# Side-chain replacements in a minibinder for a bacterial S33 domain protein

The target was a bacterial protein containing a serine aminopeptidase S33 domain. The modelled site lay mainly along the end of a helix and the following loop, and the binder was a 63-residue helical miniprotein.

Target sequence: MEREERVTFPNDQSQILKGVLHYPAGSTFSAAAILCHGMESNKESEKLVALGRALAQKGVLALRFDFACAGESSGKFEEITYSGEVQDLKAAFNHIRRYPARKIGILGSSMGGTVALLFAAEEPRVANLVTIAAPFHPEKITDKLLTREEVENWRRLGHILYHGRRINVSLLDDLKKIDVPGAAKKISCPVLILHGDADETVPVEEAEELYAQLRGPKKIRILKGADHRFSDPSLLTTAMEESLAWMTQHLQ

Starting binder: SLVDIILDIRDDLWQAIRAIDEAIEKGLGDKKELKELKKAVEKQKDITMKLLDKAEEEEAKQQ

The site centered on target R97 and R98 in the helix and Y99, P100, A101 and R102 in the loop, with F29 and R125 nearby. All structures and binding effects here were computed estimates, and confirming them would take experiments.

## W14Y

Binder W14, in helix 1, packed against target F29, Y99 and P100. Benchmarked against the running best, still the starting design, W14Y ranked about equally for predicted binding. Tyrosine kept all three contacts, and binder Q15 gained a hydrogen bond to the backbone of target S27. Either aromatic ring seemed able to cover this patch. Tryptophan stayed.

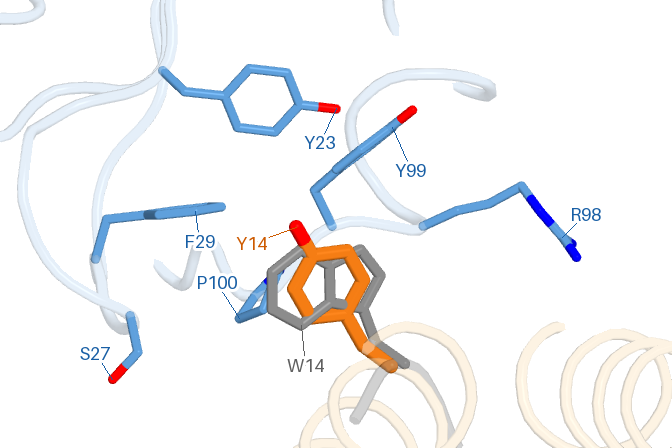
Binder W14Y near target F29, Y99 and P100, with the old side chain in gray, the new one in orange and target residues in blue. In every panel, a dashed line is a polar contact in that particular model; a bond that most other predictions lack is treated as absent in the text.

## D4E, D11N and E56D

In binder helix 1, D4 grazed target R102, while D11 formed a salt bridge with it and lay against target P100. In helix 2, binder E56 paired with target R97 and R125. According to the prediction, these replacements made the binder far worse at holding the target. No reliable pose emerged. Neutralizing D11 or shortening E56 could have weakened the charge pairing, but neither was tested alone.

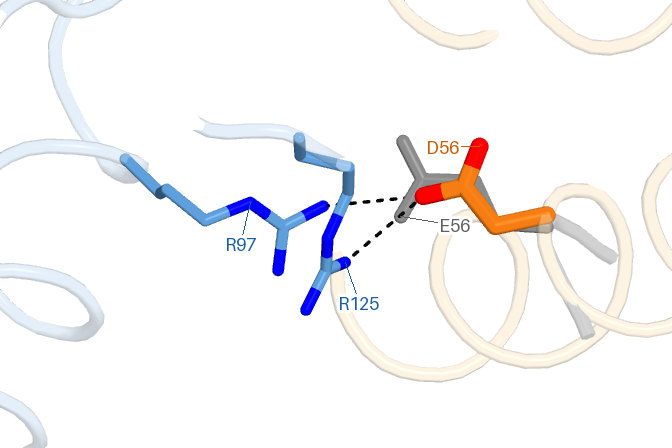
Binder E56D beside target R97 and R125.

## L7R

Binder L7, in helix 1, rested against target R102. With L7R, predicted binding stayed about where it was. The new arginine still packed on R102, despite bringing like charges together, and binder R10 lost its contact with target P100. Packing by the long side chain may have offset the repulsion. Leucine was retained.

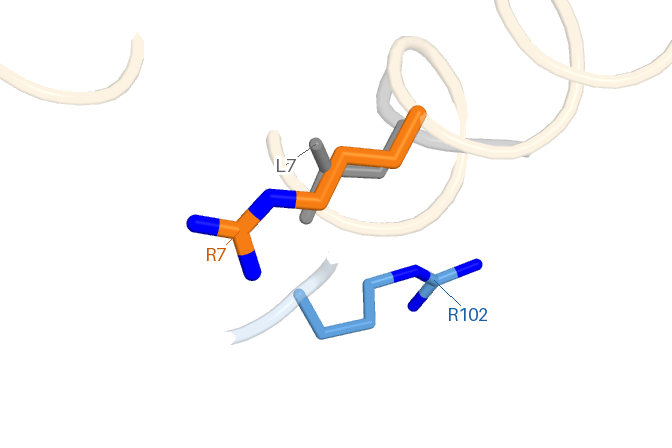
Binder L7R beside target R102.

## D4W

Binder D4 made only a glancing contact with target R102. I'd call D4W neutral for predicted binding. Tryptophan hardly reached R102 either, which suggested that this peripheral position had room for bulk but little use for it. The running best was unchanged.

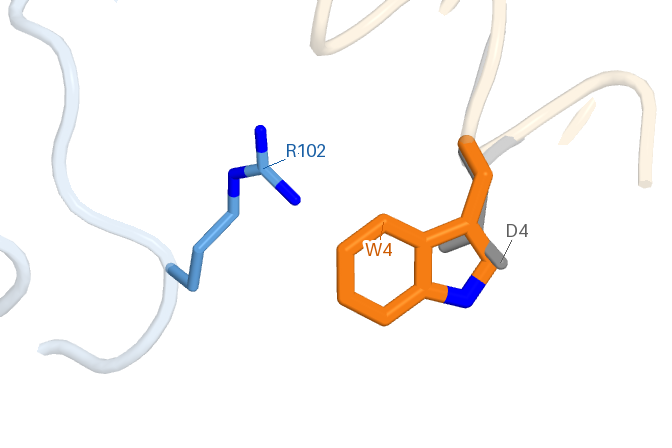
Binder D4W near target R102.

## L52F

Binder L52, in helix 2, just brushed target R97. Against the target, the L52F form performed far worse than the running best in the modelling. The complex could not be placed with confidence. The rigid ring might have crowded the interface or disturbed the binder's own packing, but leucine's faint contact did not explain so large a loss.

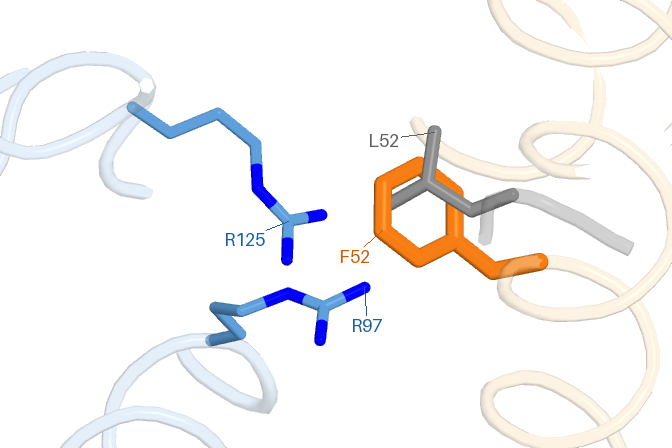
Binder L52F near target R97 and R125.

## R10P

Binder R10, in helix 1, hydrogen-bonded to the backbone of target R97, Y99 and A101 and packed against R98 and P100, close to the positive charge of R102. The R10P variant was expected to show much weaker binding than the running best. It yielded no dependable pose. Proline cannot donate those hydrogen bonds, and it may also have distorted the helix.

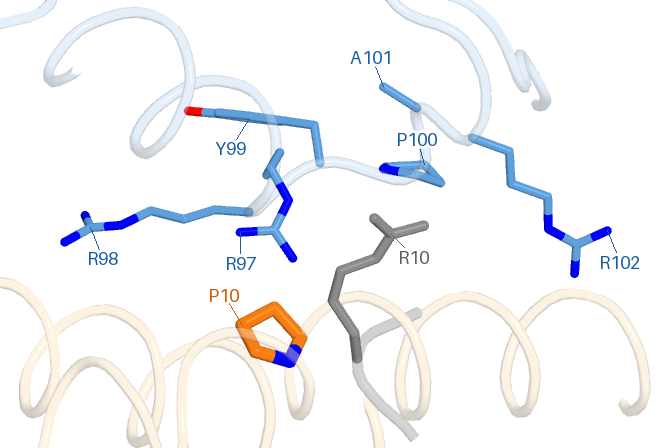
Binder R10P beside target residues R97 through R102.

## D8E, D11Q and R18Q

Binder D8 and D11 both formed salt bridges with target R102, and D11 also touched target P100. Binder R18, farther along helix 1, had no consistent partner. Compared with the running best, this variant ranked far lower for predicted binding. Its placement on the target was uncertain. This was the second large loss involving a neutral residue at position 11, which cast suspicion on that change without isolating it.

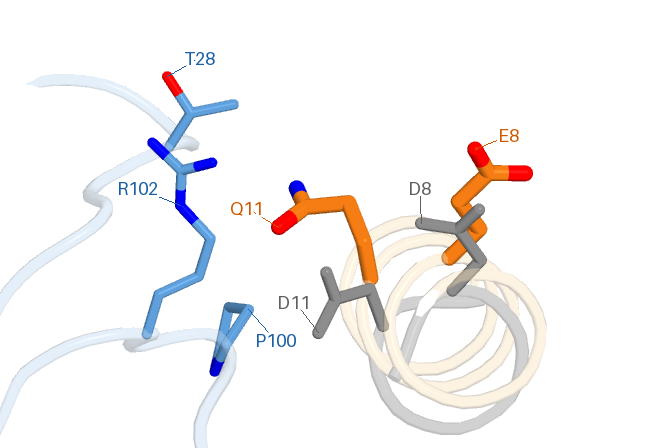
Binder D11Q and D8E near target T28, P100 and R102.

## R10A

This replacement returned to binder R10, the hydrogen-bond donor to the backbone of target R97, Y99 and A101. The prediction was that R10A made the binder far worse at holding the target. No convincing pose was found. Alanine suits a helix well, so the loss pointed to the arginine side chain itself. Its guanidinium group can engage several carbonyls at once, and those at the end of a helix are often available.

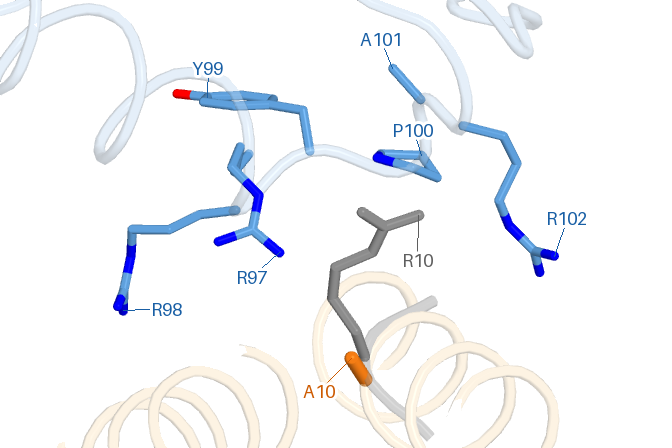
Binder R10A, laid onto the earlier design's pose, beside target residues R97 through R102.

## K45G, D46A and E56N

In helix 2, binder K45 lay against the similarly charged target R98, D46 formed a salt bridge with R98, and E56 paired with target R97 and R125. With all three replaced, predicted binding went down sharply. The model settled on no trustworthy arrangement. Losing two acids that faced arginines was a plausible cause, though glycine could also have loosened the helix.

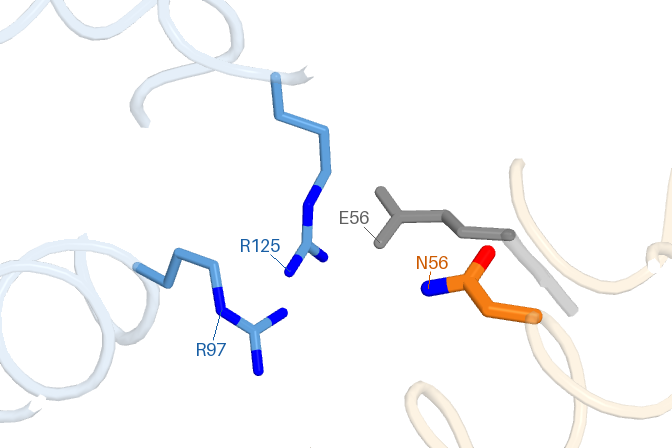
Binder E56N beside target R97 and R125.

## R10G, E42D and D53F

Binder R10 gripped the target backbone, while E42 and D53, in helix 2, formed salt bridges with target R98 and R97, respectively. I'd call this combination a loser for predicted binding. Binder G10 made no lasting contact, D42 kept the bridge to R98, and F53 packed against target N94 instead of pairing with R97. Binder R18 gained packing and a backbone hydrogen bond with target S27.

The missing arginine and salt bridge probably outweighed those gains. The contacts did not make clear why this variant suffered less than R10A.

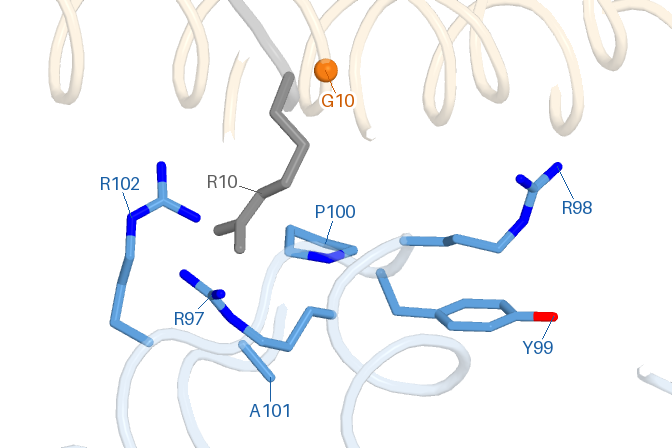
Binder R10G beside target residues R97 through R102.

## R18Q, M49L and L52F

Binder R18 had no regular target contact, M49 in helix 2 packed against target R97 and R98, and L52 skimmed R97. This form was computed to perform far worse against the target than the running best. It had no credible pose. Since L52F alone had already caused a large drop, the result said little about the other two replacements.

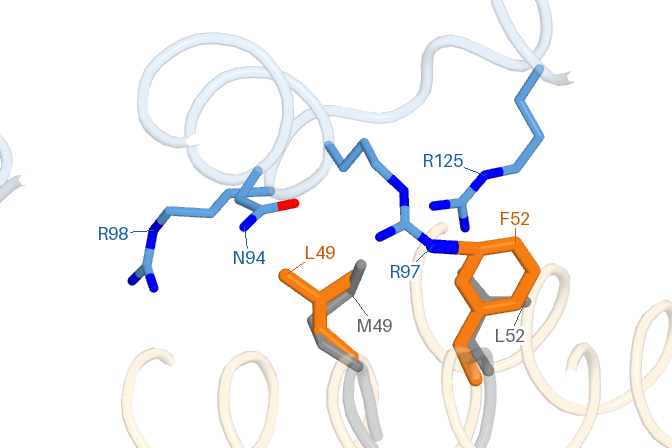
Binder M49L and L52F near target N94, R97, R98 and R125.

## W14H, K45W and M49E

Binder W14 covered target F29, Y99 and P100, K45 leaned on target R98, and M49 touched both R97 and R98. Binding for this variant was expected to be much weaker than for the running best. The pose was unresolved. Histidine and glutamate offered less nonpolar surface, and tryptophan might have been too bulky at position 45. Any of the three could have contributed.

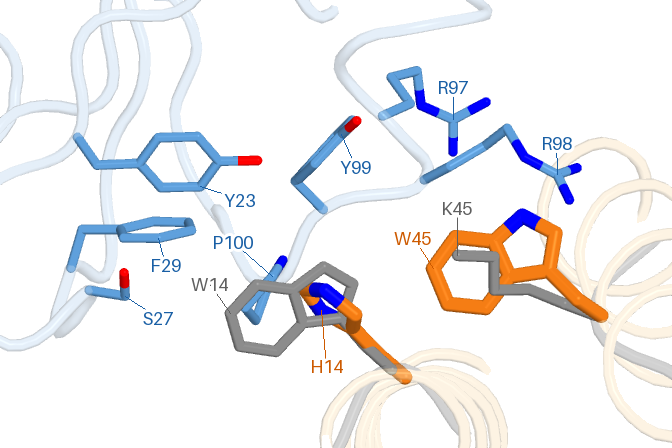
Binder W14H and K45W, laid onto the earlier design's pose, near target F29, R97, R98, Y99 and P100.

## D46H

Binder D46 formed a salt bridge with target R98. Set against the running best, D46H ranked far lower for predicted binding. No pose could be assigned with confidence. This single replacement implicated position 46 directly: histidine is larger and mostly uncharged at neutral pH, so it probably made a poor partner for the arginine.

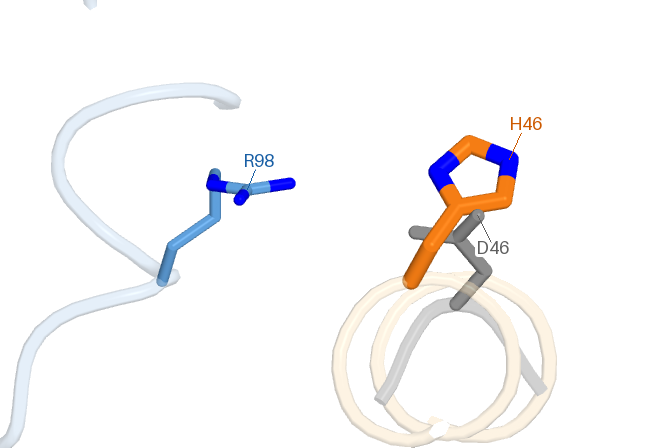
Binder D46H beside target R98.

## L7F

Binder L7 packed against target R102. According to the prediction, L7F made the binder better at holding the target. Phenylalanine kept that contact, and binder D4 gained a salt bridge to R102. An aromatic face can form a cation–π interaction with arginine, which might explain why it helped where L7R had not. This variant became the running best.

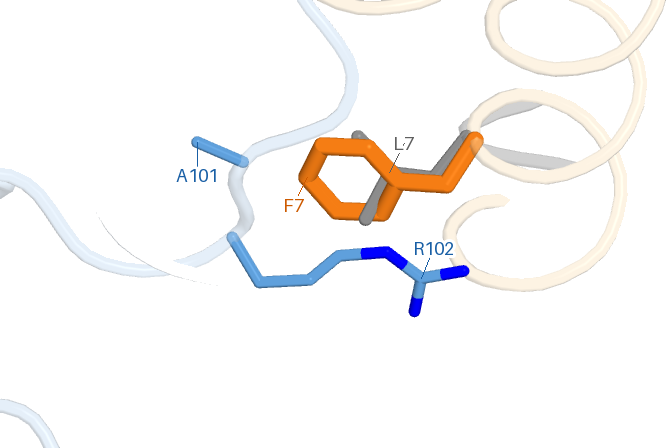
Binder L7F beside target A101 and R102.

## F7L, R10K and E42Y

In the new running best, binder F7 lay against target R102, R10 held the backbone of target R97, Y99 and A101, and E42 paired with target R98. With these replacements, predicted binding fell steeply. Binder L7 still touched R102, but K10 kept only the hydrogen bond to Y99, and Y42 hardly reached R98. Binder D4 lost its salt bridge, while K45 gained a hydrogen bond to the target R98 backbone and E56 gained packing on target R125.

Lysine apparently could not reproduce arginine's network, although the other replacements may have shared the blame. The L7F design remained the running best.

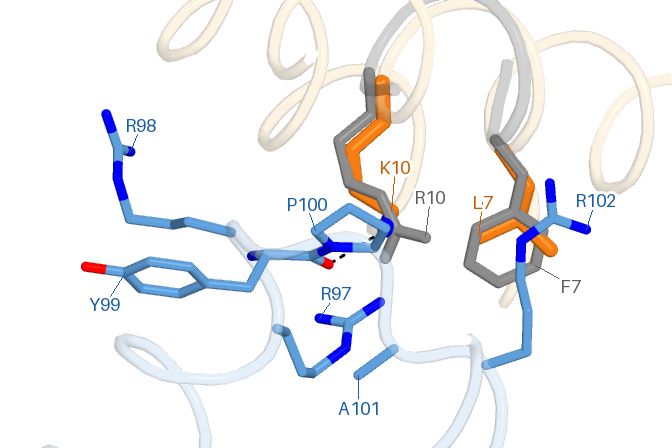
Binder R10K and F7L beside target residues R97 through R102.

## D4E, I5T and K45M

Binder D4 now paired with target R102, its neighbor I5 had no stable target contact, and K45 packed against target R98 despite their like charges. I'd call this variant a winner for predicted binding, and it became the running best. Binder E4 kept the salt bridge, T5 still lacked a steady partner, and M45 preserved the packing without the positive charge. Binder R10 gained packing on target Y99, while E42 lost its bridge to R98 and R18 came near the like-charged target R3.

Relieving the repulsion at position 45 was a reasonable explanation, but no variant separated it from the other two replacements.

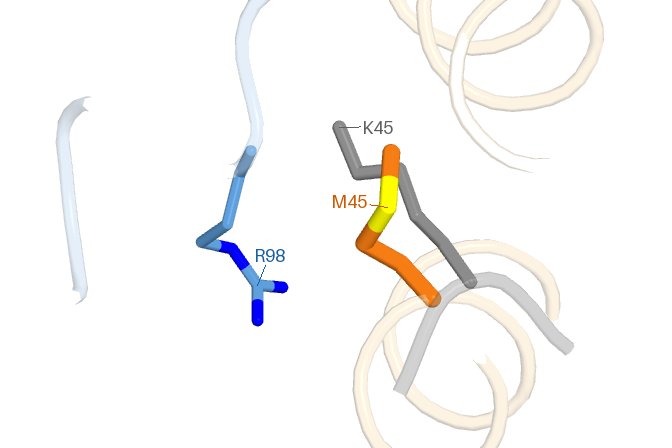
Binder K45M beside target R98.

## What the target wants from a binder

The best design overall carried D4E, I5T, L7F and K45M. It ranked far above the start for predicted binding and had a confidently modelled interface.

Final binder: SLVETIFDIRDDLWQAIRAIDEAIEKGLGDKKELKELKKAVEKQMDITMKLLDKAEEEEAKQQ

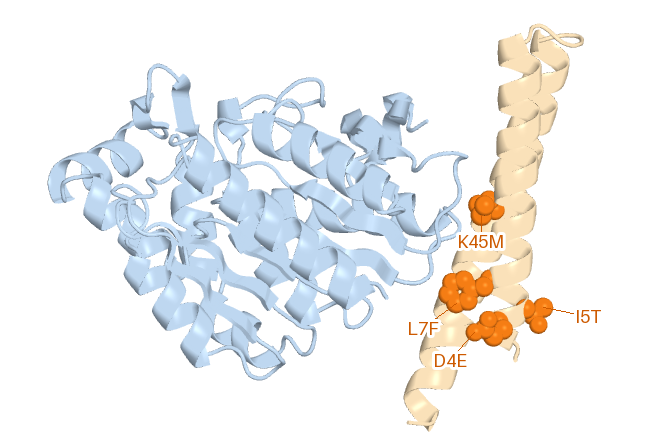
The whole final complex, with the target in pale blue, the binder in pale orange and side chains that differ from the start as orange spheres.

On binder helix 1, the predictions favored arginine at position 10 to engage the backbone of target R97, Y99 and A101. Every variant without it fared worse. They also favored phenylalanine at 7 against target R102 and accepted tryptophan or tyrosine at 14 over target F29, Y99 and P100. Aspartate at 11 looked worth keeping, though it was never replaced alone.

On binder helix 2, the predictions favored acidic and nonpolar side chains around the target's arginines. The clearest case was binder D46, paired with target R98. Binder D53 and E56 bridged to target R97 and R125, while M45 and M49 supplied packing, but the support for those four came only from contacts and combined replacements.

The predictions argued against giving up binder R10 or D46, putting phenylalanine at 52, or stripping away the acids that faced the target's arginines.